Nanobody mutations at the helical face of a UPF0033 protein

A tryptophan, the only one in its chain, marked the binding site on the target, a UPF0033 domain-containing protein from Actinomycetes. It sat on one of two helical stretches that, together with a short loop, faced a nanobody binder. Every structure and outcome here reflects how a predictive model saw the interface, and none was measured in a laboratory.

Target sequence: MSPPIGPVEDSDDPAPDLDARGLKCPLPVIRLARLARDLPAGTTLHVLADDPAAESDIPAWTRMRGHTVTLERRGGHTAYAVVLG

Starting nanobody: QVQLVESGGGLVQAGGSLRLSCAASRYLSSNIVAAWFRRAPGKEREFVAAINSAIDRTFYADSVKGRFTISRDHAKNTVSLQMNSLRPEDTAVYYCAIVDLSSDDIPGDDDFYWGQGTRVTVSA

Predicted starting complex, target first:
């Protein structure tokens, strides 16, 4: 019986493609747009951000570029899954 | 690429006002982020103000809140910084910074395209 049912580490999230926690808007959406520029349609990008304004900035950008996004609020930040169109 | 040209700098007495403008070399979409930064003698470049024009959200450094206003004129393809109640500590070279998020023309390893700067001197 393995006792490692406790915290699996201090991180539940896989390493994001863009970690924008600590960045204030509008920086998260700028960094995401730059990252996406060089990637093909169909790519999924995982983004973390903790500025509440990113919940407006990122979805607005995805609509303008023909991408899609889902988000899930965590304690202290929001995780975004952006699928490039 | 976008080339940016600032104008409107100069010498002004404390308490005075200046309006800086930033013109872009090509049309910019409704989905830009524009910002102003400044560099005072002997200091590092610091953030002043930004606008995400797609959602009309503005951001200001604490040192300029209530005195400076950033705005975008879509028809003139310009970004402006209205600076009121100027103080000697606002003396700096001011740089315009823009990125068009609706375009593939995004800087490769920087957050923005940058202008060359315009000097503002505020005398006591």
């Amino acid at each position: 019986m393995s006792p490692p049912i406790g915290p699996v580490e201090d991180s539940d999230d896989p390493a994001p493609d863009l970690d924008a926690r600590g960045l204030k808007c509008p920086l998260p959406v700028i960094r995401l747009a730059r990252l996406a520029r060089d990637l093909p349609a169909g790519t999924t990008l995982h983004v973390l951000a903790d500025d509440p304004a990113a919940e407006s900035d990122i979805p607005a950008w995805t609509r303008m570029r023909g991408h899609t996004v889902t988000l899930e609020r965590r304690g202290g930040h929001t995780a975004y899954a952006v699928v490039l169109g | 690429q976008v080339q940016l040209v600032e104008s409107g700098g100069g010498l002004v007495q404390a308490g005075g006002s200046l309006r800086l403008s930033c013109a872009a070399s090509r049309y910019l979409s409704s989905n830009i982020v524009a910002a102003w930064f400044r560099r005072a003698p002997g200091k590092e470049r610091e953030f002043v103000a930004a606008i995400n024009s797609a959602i009309d959200r503005t951001f200001y450094a604490d040192s300029v809140k209530g005195r400076f206003t950033i705005s975008r004129d879509h028809a003139k393809n310009t970004v402006s910084l209205q600076m009121n109640s100027l103080r000697p500590e606002d003396t700096a070279v001011y740089y315009c910074a823009i990125v068009d998020l609706s375009s593939d023309d995004i800087p490769g390893d920087d957050d923005f395209y940058w202008g060359q700067g315009t000097r503002v001197t505020v005398s006591a």

Residues were numbered sequentially along each chain, without an antibody scheme. At the start, the binder's CDR1 loop touched target P26, I30 and M64, and CDR2 met target C25, P26, S56 and D57. CDR3 lay along the target helix from L27 to R37 and reached across to target W61 and R65. Each candidate was made from, and compared with, the best design so far, called the baseline.

The first candidate combined N52F and R57H in CDR2, and the predicted consequence was a large gain in binding. Binder N52 had hydrogen-bonded to target D57, whereas F52 packed against it. Binder R57 had only grazed the surface, while H57 rested on target A53 and supplied its own hydrogen bond to D57. Nearby binder residues added contacts with target A53, A60 and M64. The pair plausibly buried more surface while keeping the aspartate satisfied, though neither mutation could be credited alone. Both entered the baseline.

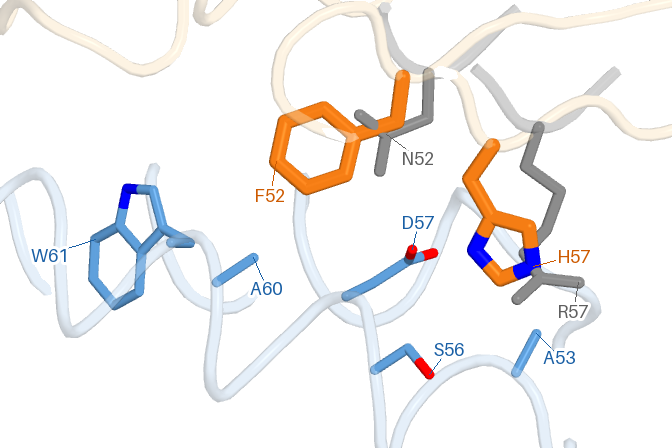
N52F and R57H, with old side chains in gray, new ones in orange, and target A53, S56, D57, A60 and W61 in blue. Dashes in these pictures mark polar contacts in a single prediction; the text counts only contacts that most of the models share.

All told, the I106E candidate, altered in CDR3, was predicted to bind more weakly. The isoleucine had packed against target A33 and R34 and made a backbone hydrogen bond to R37. Glutamate found no stable partner, and binder D104 lost its salt bridge to target R65. Despite the nearby arginines, this spot seemed to reward nonpolar packing over negative charge.

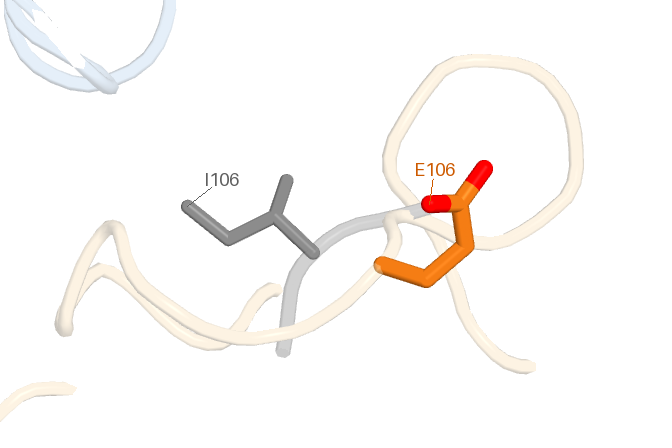
I106E, with the previous binder superimposed on the new pose.

For D111S, also in CDR3, the binding outlook was likely negative. The aspartate had lain against target L27, I30 and R31 and formed salt bridges with R31 and R34. Serine held none of these contacts, probably because a small, neutral side chain could neither reach as far nor pair with two arginines. The baseline kept D111.

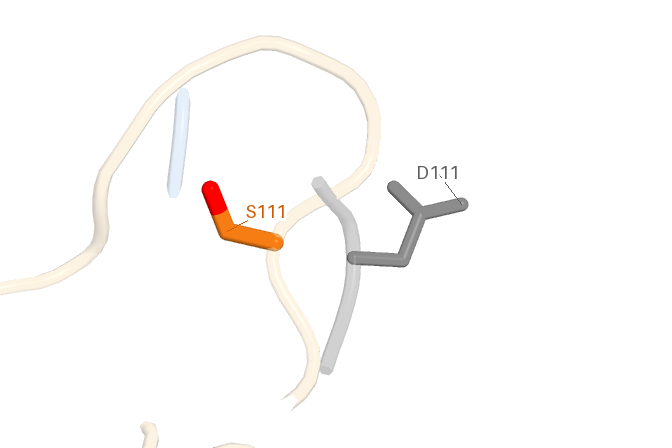
D111S, with the previous binder overlaid on the new pose.

The bottom line on I106W was improved predicted binding. Where isoleucine had packed against target A33 and R34, tryptophan covered I30, A33, R34 and R37. A broad indole ring can lie against both aliphatic groups and arginine side chains, which may have outweighed the loss of the salt bridge between binder D104 and target R65. W106 joined the baseline.

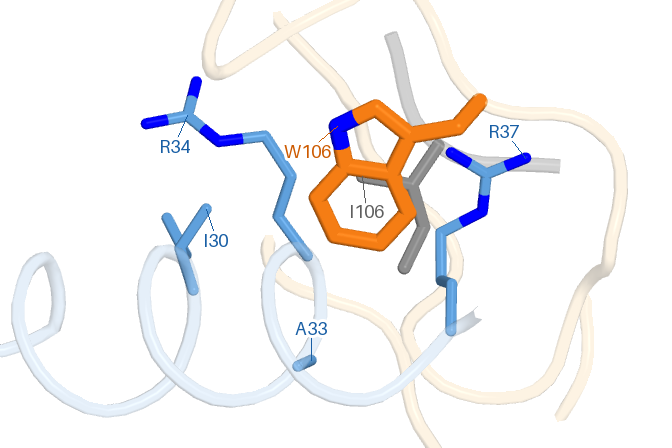
I106W beside target I30, A33, R34 and R37.

At the same position, W106D strongly disfavored binding in the model. Aspartate kept no lasting contact with the helix that the ring had covered, and binder D111 also lost its packing against target L27 and I30. A short, charged side chain apparently left this patch bare and loosened the neighboring part of CDR3.

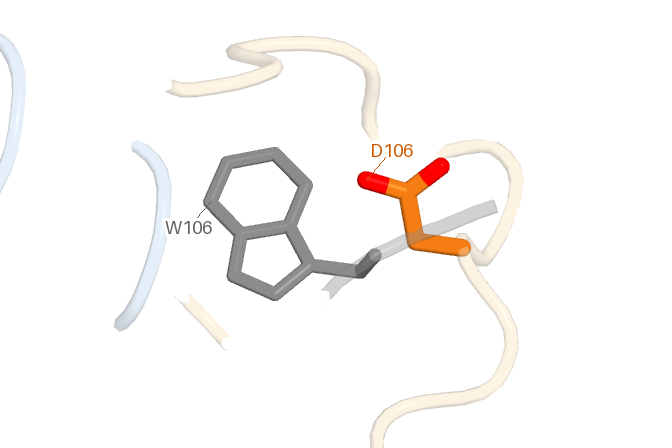
W106D, with the previous binder placed on the new pose.

On the prediction for F112H, in CDR3, binding came out much weaker. Phenylalanine had rested on target I30, a natural partner for a nonpolar ring. With the smaller, more polar histidine, the binder could not be placed reliably, so lost hydrophobic packing remained only a tentative explanation.

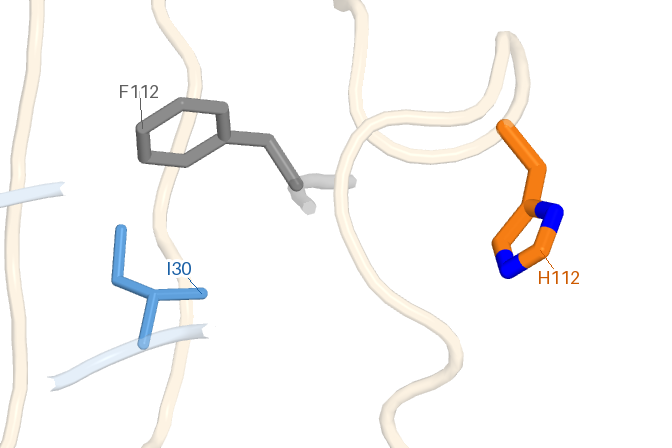
F112H near target I30, with the candidate superimposed on the baseline pose.

The computed consequence of L101V, in CDR3, was a loss in binding. Leucine had spanned both helices, touching target V29, I30, A33 and W61. Valine retained most of this and made a backbone hydrogen bond to W61, but no longer reached V29. Leucine's extra length seemed to matter, even though binder F52 and A54 picked up contacts with target M64.

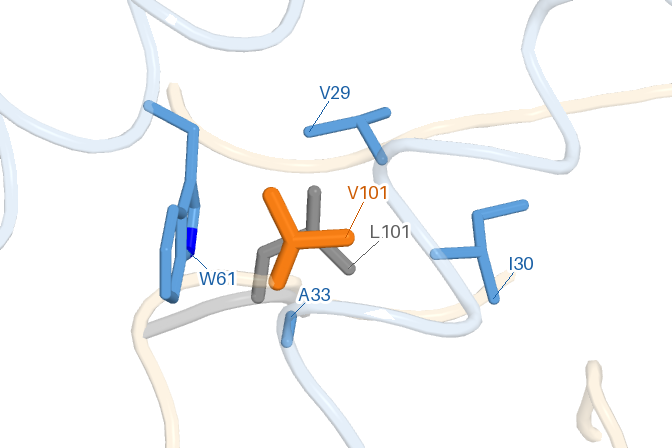
L101V among target V29, I30, A33 and W61.

Overall, the H57K candidate in CDR2 was expected to bind far more weakly. Histidine had packed against target A53 and hydrogen-bonded to D57. Lysine formed a salt bridge with target D57 and hydrogen bonds to S56 and the backbone of A53. These attractive-looking contacts did not explain the result, although ordering and partly desolvating a flexible, charged side chain can cost more than its bonds repay.

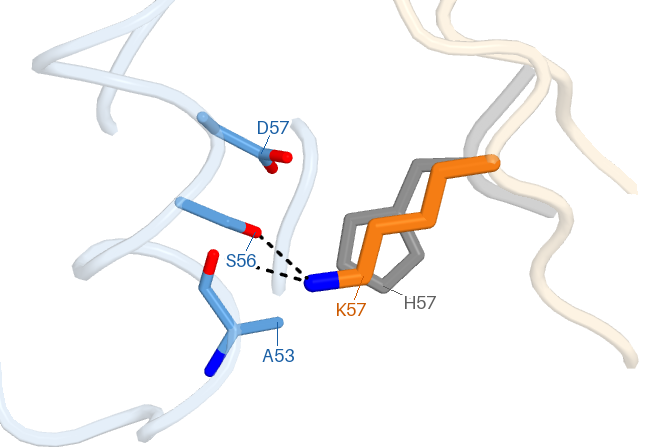
H57K beside target A53, S56 and D57.

The outlook for D109E, in CDR3, was likely neutral for binding. Both residues made a backbone hydrogen bond to target R34. With that bond and the negative charge preserved, one extra methylene presumably had little to alter. The baseline retained D109.

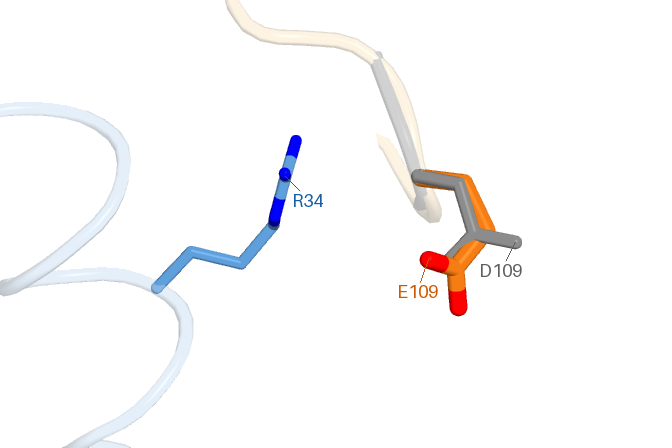
D109E next to target R34.

For F59N in CDR2 together with S102R in CDR3, the verdict was much poorer predicted binding. Binder F59 had covered target C25, P26 and A53, whereas asparagine touched only C25. Binder position 102 merely brushed target R65 before and after, and contacts with target V29, S56 and M64 disappeared elsewhere. Losing the ring over the proline was a plausible cause, but an arginine near target R65 could also have contributed.

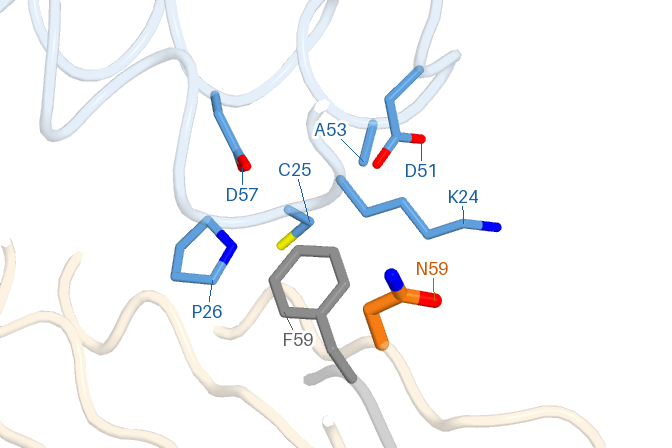
F59N with target K24, C25, P26, D51, A53 and D57.

Within CDR1, N31G favored binding in the model. Asparagine had packed against target M64, which glycine hardly reached. However, binder F52 and S102 now met that methionine, and binder D104 regained its salt bridge to target R65. Removing a side chain may have let better-suited neighbors settle in. G31 was carried into the baseline.

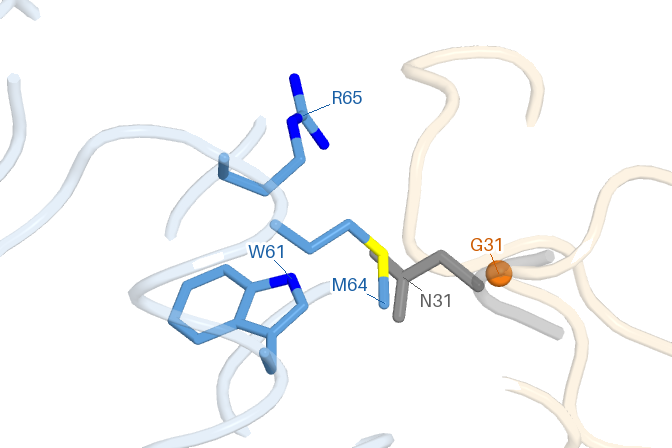
N31G near target W61, M64 and R65.

Pairing F59Y in CDR2 with W106E in CDR3 made binding weaker, according to the prediction. Tyrosine kept target C25 and P26 and exchanged contact with A53 for packing and a hydrogen bond with D57. Glutamate replaced the tryptophan's broad coverage with a salt bridge to target R37. The new polar bonds apparently did not repay the lost packing, but this candidate alone could not separate the two mutations.

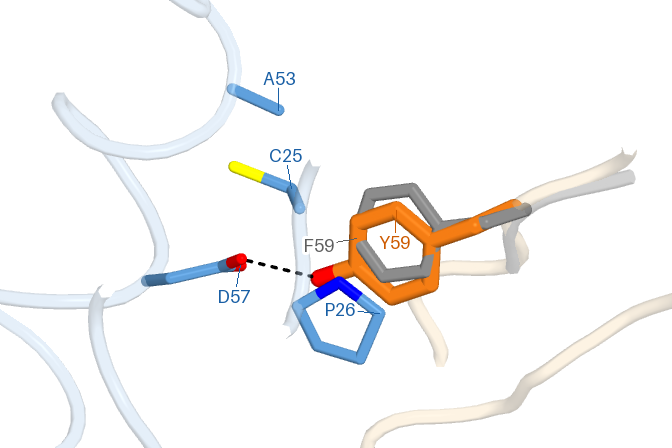
F59Y beside target C25, P26, A53 and D57.

The predicted effect of F52K, in CDR2, was a large loss in binding. Phenylalanine had nestled against target D57, A60, W61 and M64. Lysine would plausibly suit this mostly nonpolar patch poorly, but the model gave no dependable arrangement of the complex, so its contacts were unknown.

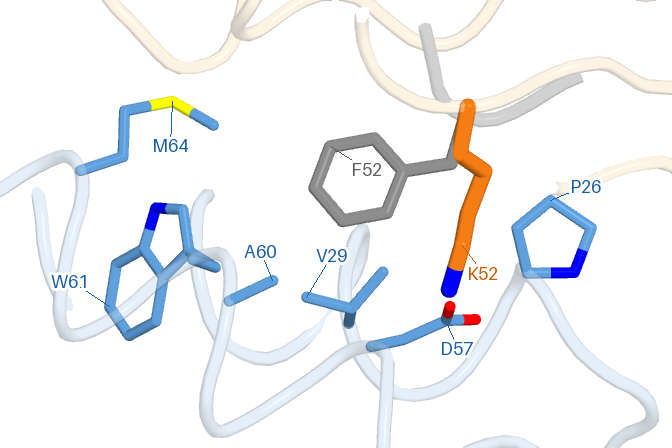
F52K overlaid on the baseline pose, with target P26, V29, D57, A60, W61 and M64.

On balance, the A54L candidate in CDR2 was predicted to bind about as well as the baseline. Alanine had scarcely met target M64, while leucine packed against both A60 and M64. Binder F52 lost those same contacts, suggesting that the surface had simply changed hands. A54 stayed.

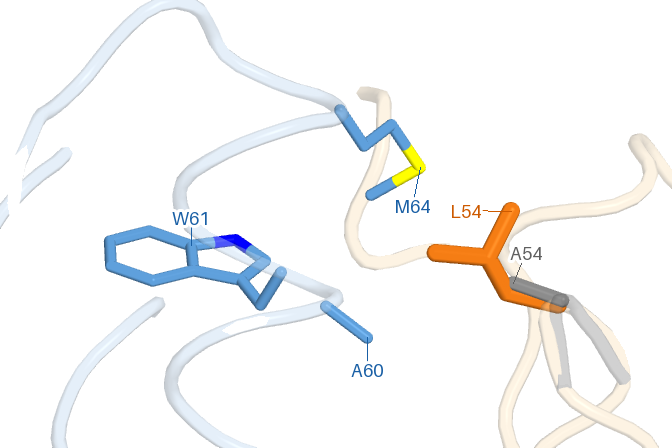
A54L near target A60, W61 and M64.

For S102D, in CDR3, the computed binding outlook was essentially unchanged. Aspartate kept the serine's contact with target M64 and added a salt bridge to R65, while binder L101 lost its backbone hydrogen bond to that arginine. One polar interaction may have offset the other, and the mutation was not carried forward.

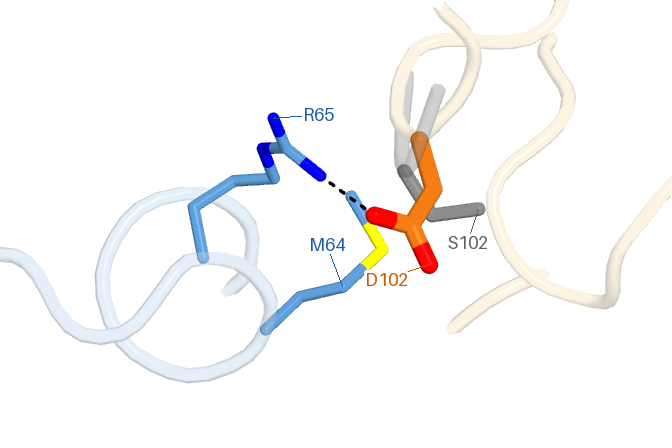
S102D beside target M64 and R65.

The upshot of G31F, in CDR1, was poorer modelled binding. Phenylalanine reached target M64 as glycine had not, but binder F52 lost target A60 and M64, and binder L101 lost its backbone hydrogen bond to target W61. Filling this space seemed to displace more useful interactions.

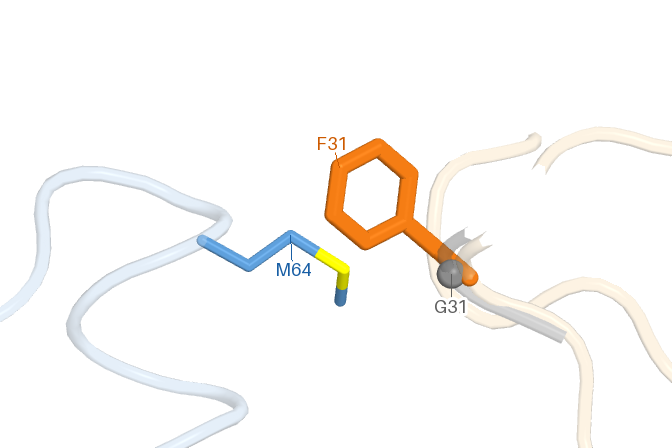
G31F next to target M64.

In CDR2, I55R was predicted to disfavor binding strongly. Isoleucine had lain against target S56 and A60. Arginine kept only A60 and brought its positive charge close to target R63, while binder F52 lost its own contact with A60. Repulsion between the two arginines probably compounded the reduced packing.

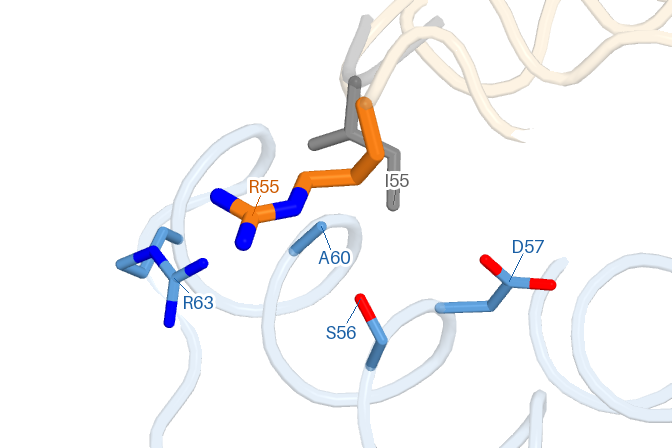
I55R with target S56, D57, A60 and R63.

Taken alone, W106E in CDR3 made predicted binding weaker. The ring's coverage of target I30, A33, R34 and R37 shrank to a glancing contact with R37, and binder D109 lost its backbone hydrogen bond to target R34. This mutation thus sufficed for a decline without F59Y, again suggesting that the position needed packing surface more than an opposite charge.

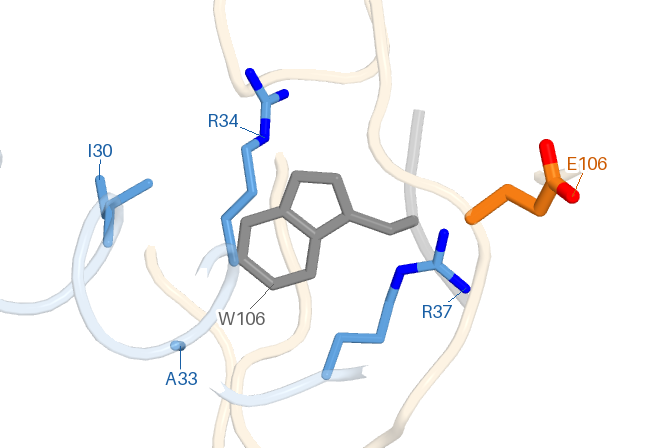
W106E beside target I30, A33, R34 and R37.

For G31D, in CDR1, the expected consequence was a loss in binding. Aspartate packed against target M64, which glycine had only skimmed. As with phenylalanine there, binder F52 gave up target A60 and M64, and binder L101 lost its backbone bond to target W61. The same losses from such different side chains pointed to crowding more than to charge.

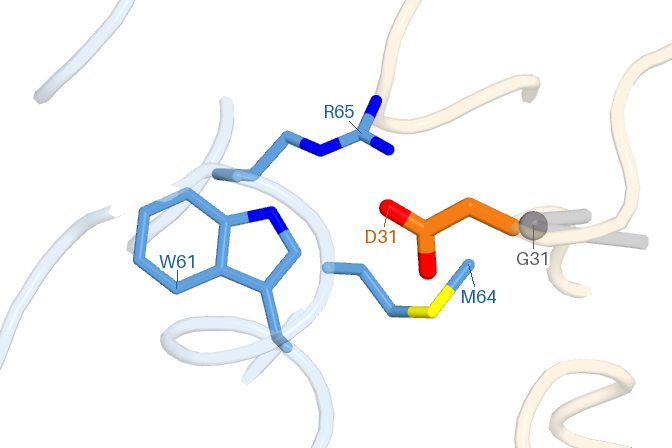
G31D near target W61, M64 and R65.

The best design overall carried N31G, N52F, R57H and I106W. It ranked far above the starting nanobody in predicted binding, and its interface was modelled with confidence.

Final nanobody: QVQLVESGGGLVQAGGSLRLSCAASRYLSSGIVAAWFRRAPGKEREFVAAIFSAIDHTFYADSVKGRFTISRDHAKNTVSLQMNSLRPEDTAVYYCAIVDLSSDDWPGDDDFYWGQGTRVTVSA

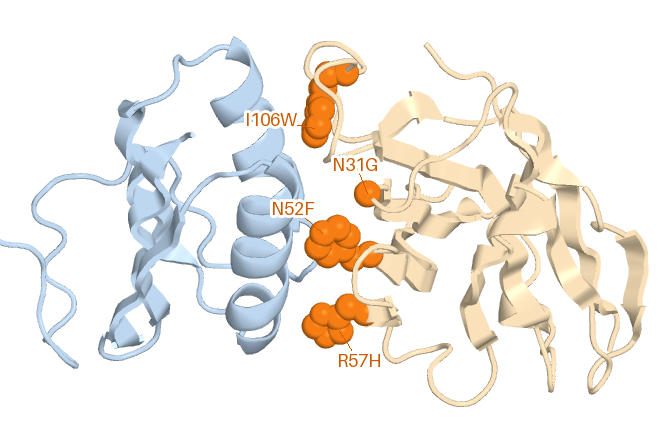
The whole final complex, with the target in pale blue, the binder in pale orange, and side chains that differ from the start as orange spheres.

The predictions favored a binder that covered both helices with nonpolar side chains and placed its charges selectively. In CDR3, that meant a large aromatic at 106 over target I30, A33, R34 and R37, a leucine at 101 spanning target V29 and W61, and a phenylalanine at 112 on target I30. An aspartate was favored at binder 111, where it paired with target R31 and R34. In CDR2, the preferred set was F52 against target W61 and M64, I55 on target S56 and A60, H57 bonded to target D57, and probably a ring at 59 over target C25 and P26. In CDR1, glycine at 31 did best, apparently by leaving room.

The predictions argued against acidic residues at binder 106, lysine at 52 or 57, arginine at 55, the side chains tried at 31, and the smaller replacements tried at 101, 111 and 112. Added contacts at binder 54 and 102 brought no predicted advantage when a neighbor lost its hold on the same target residues.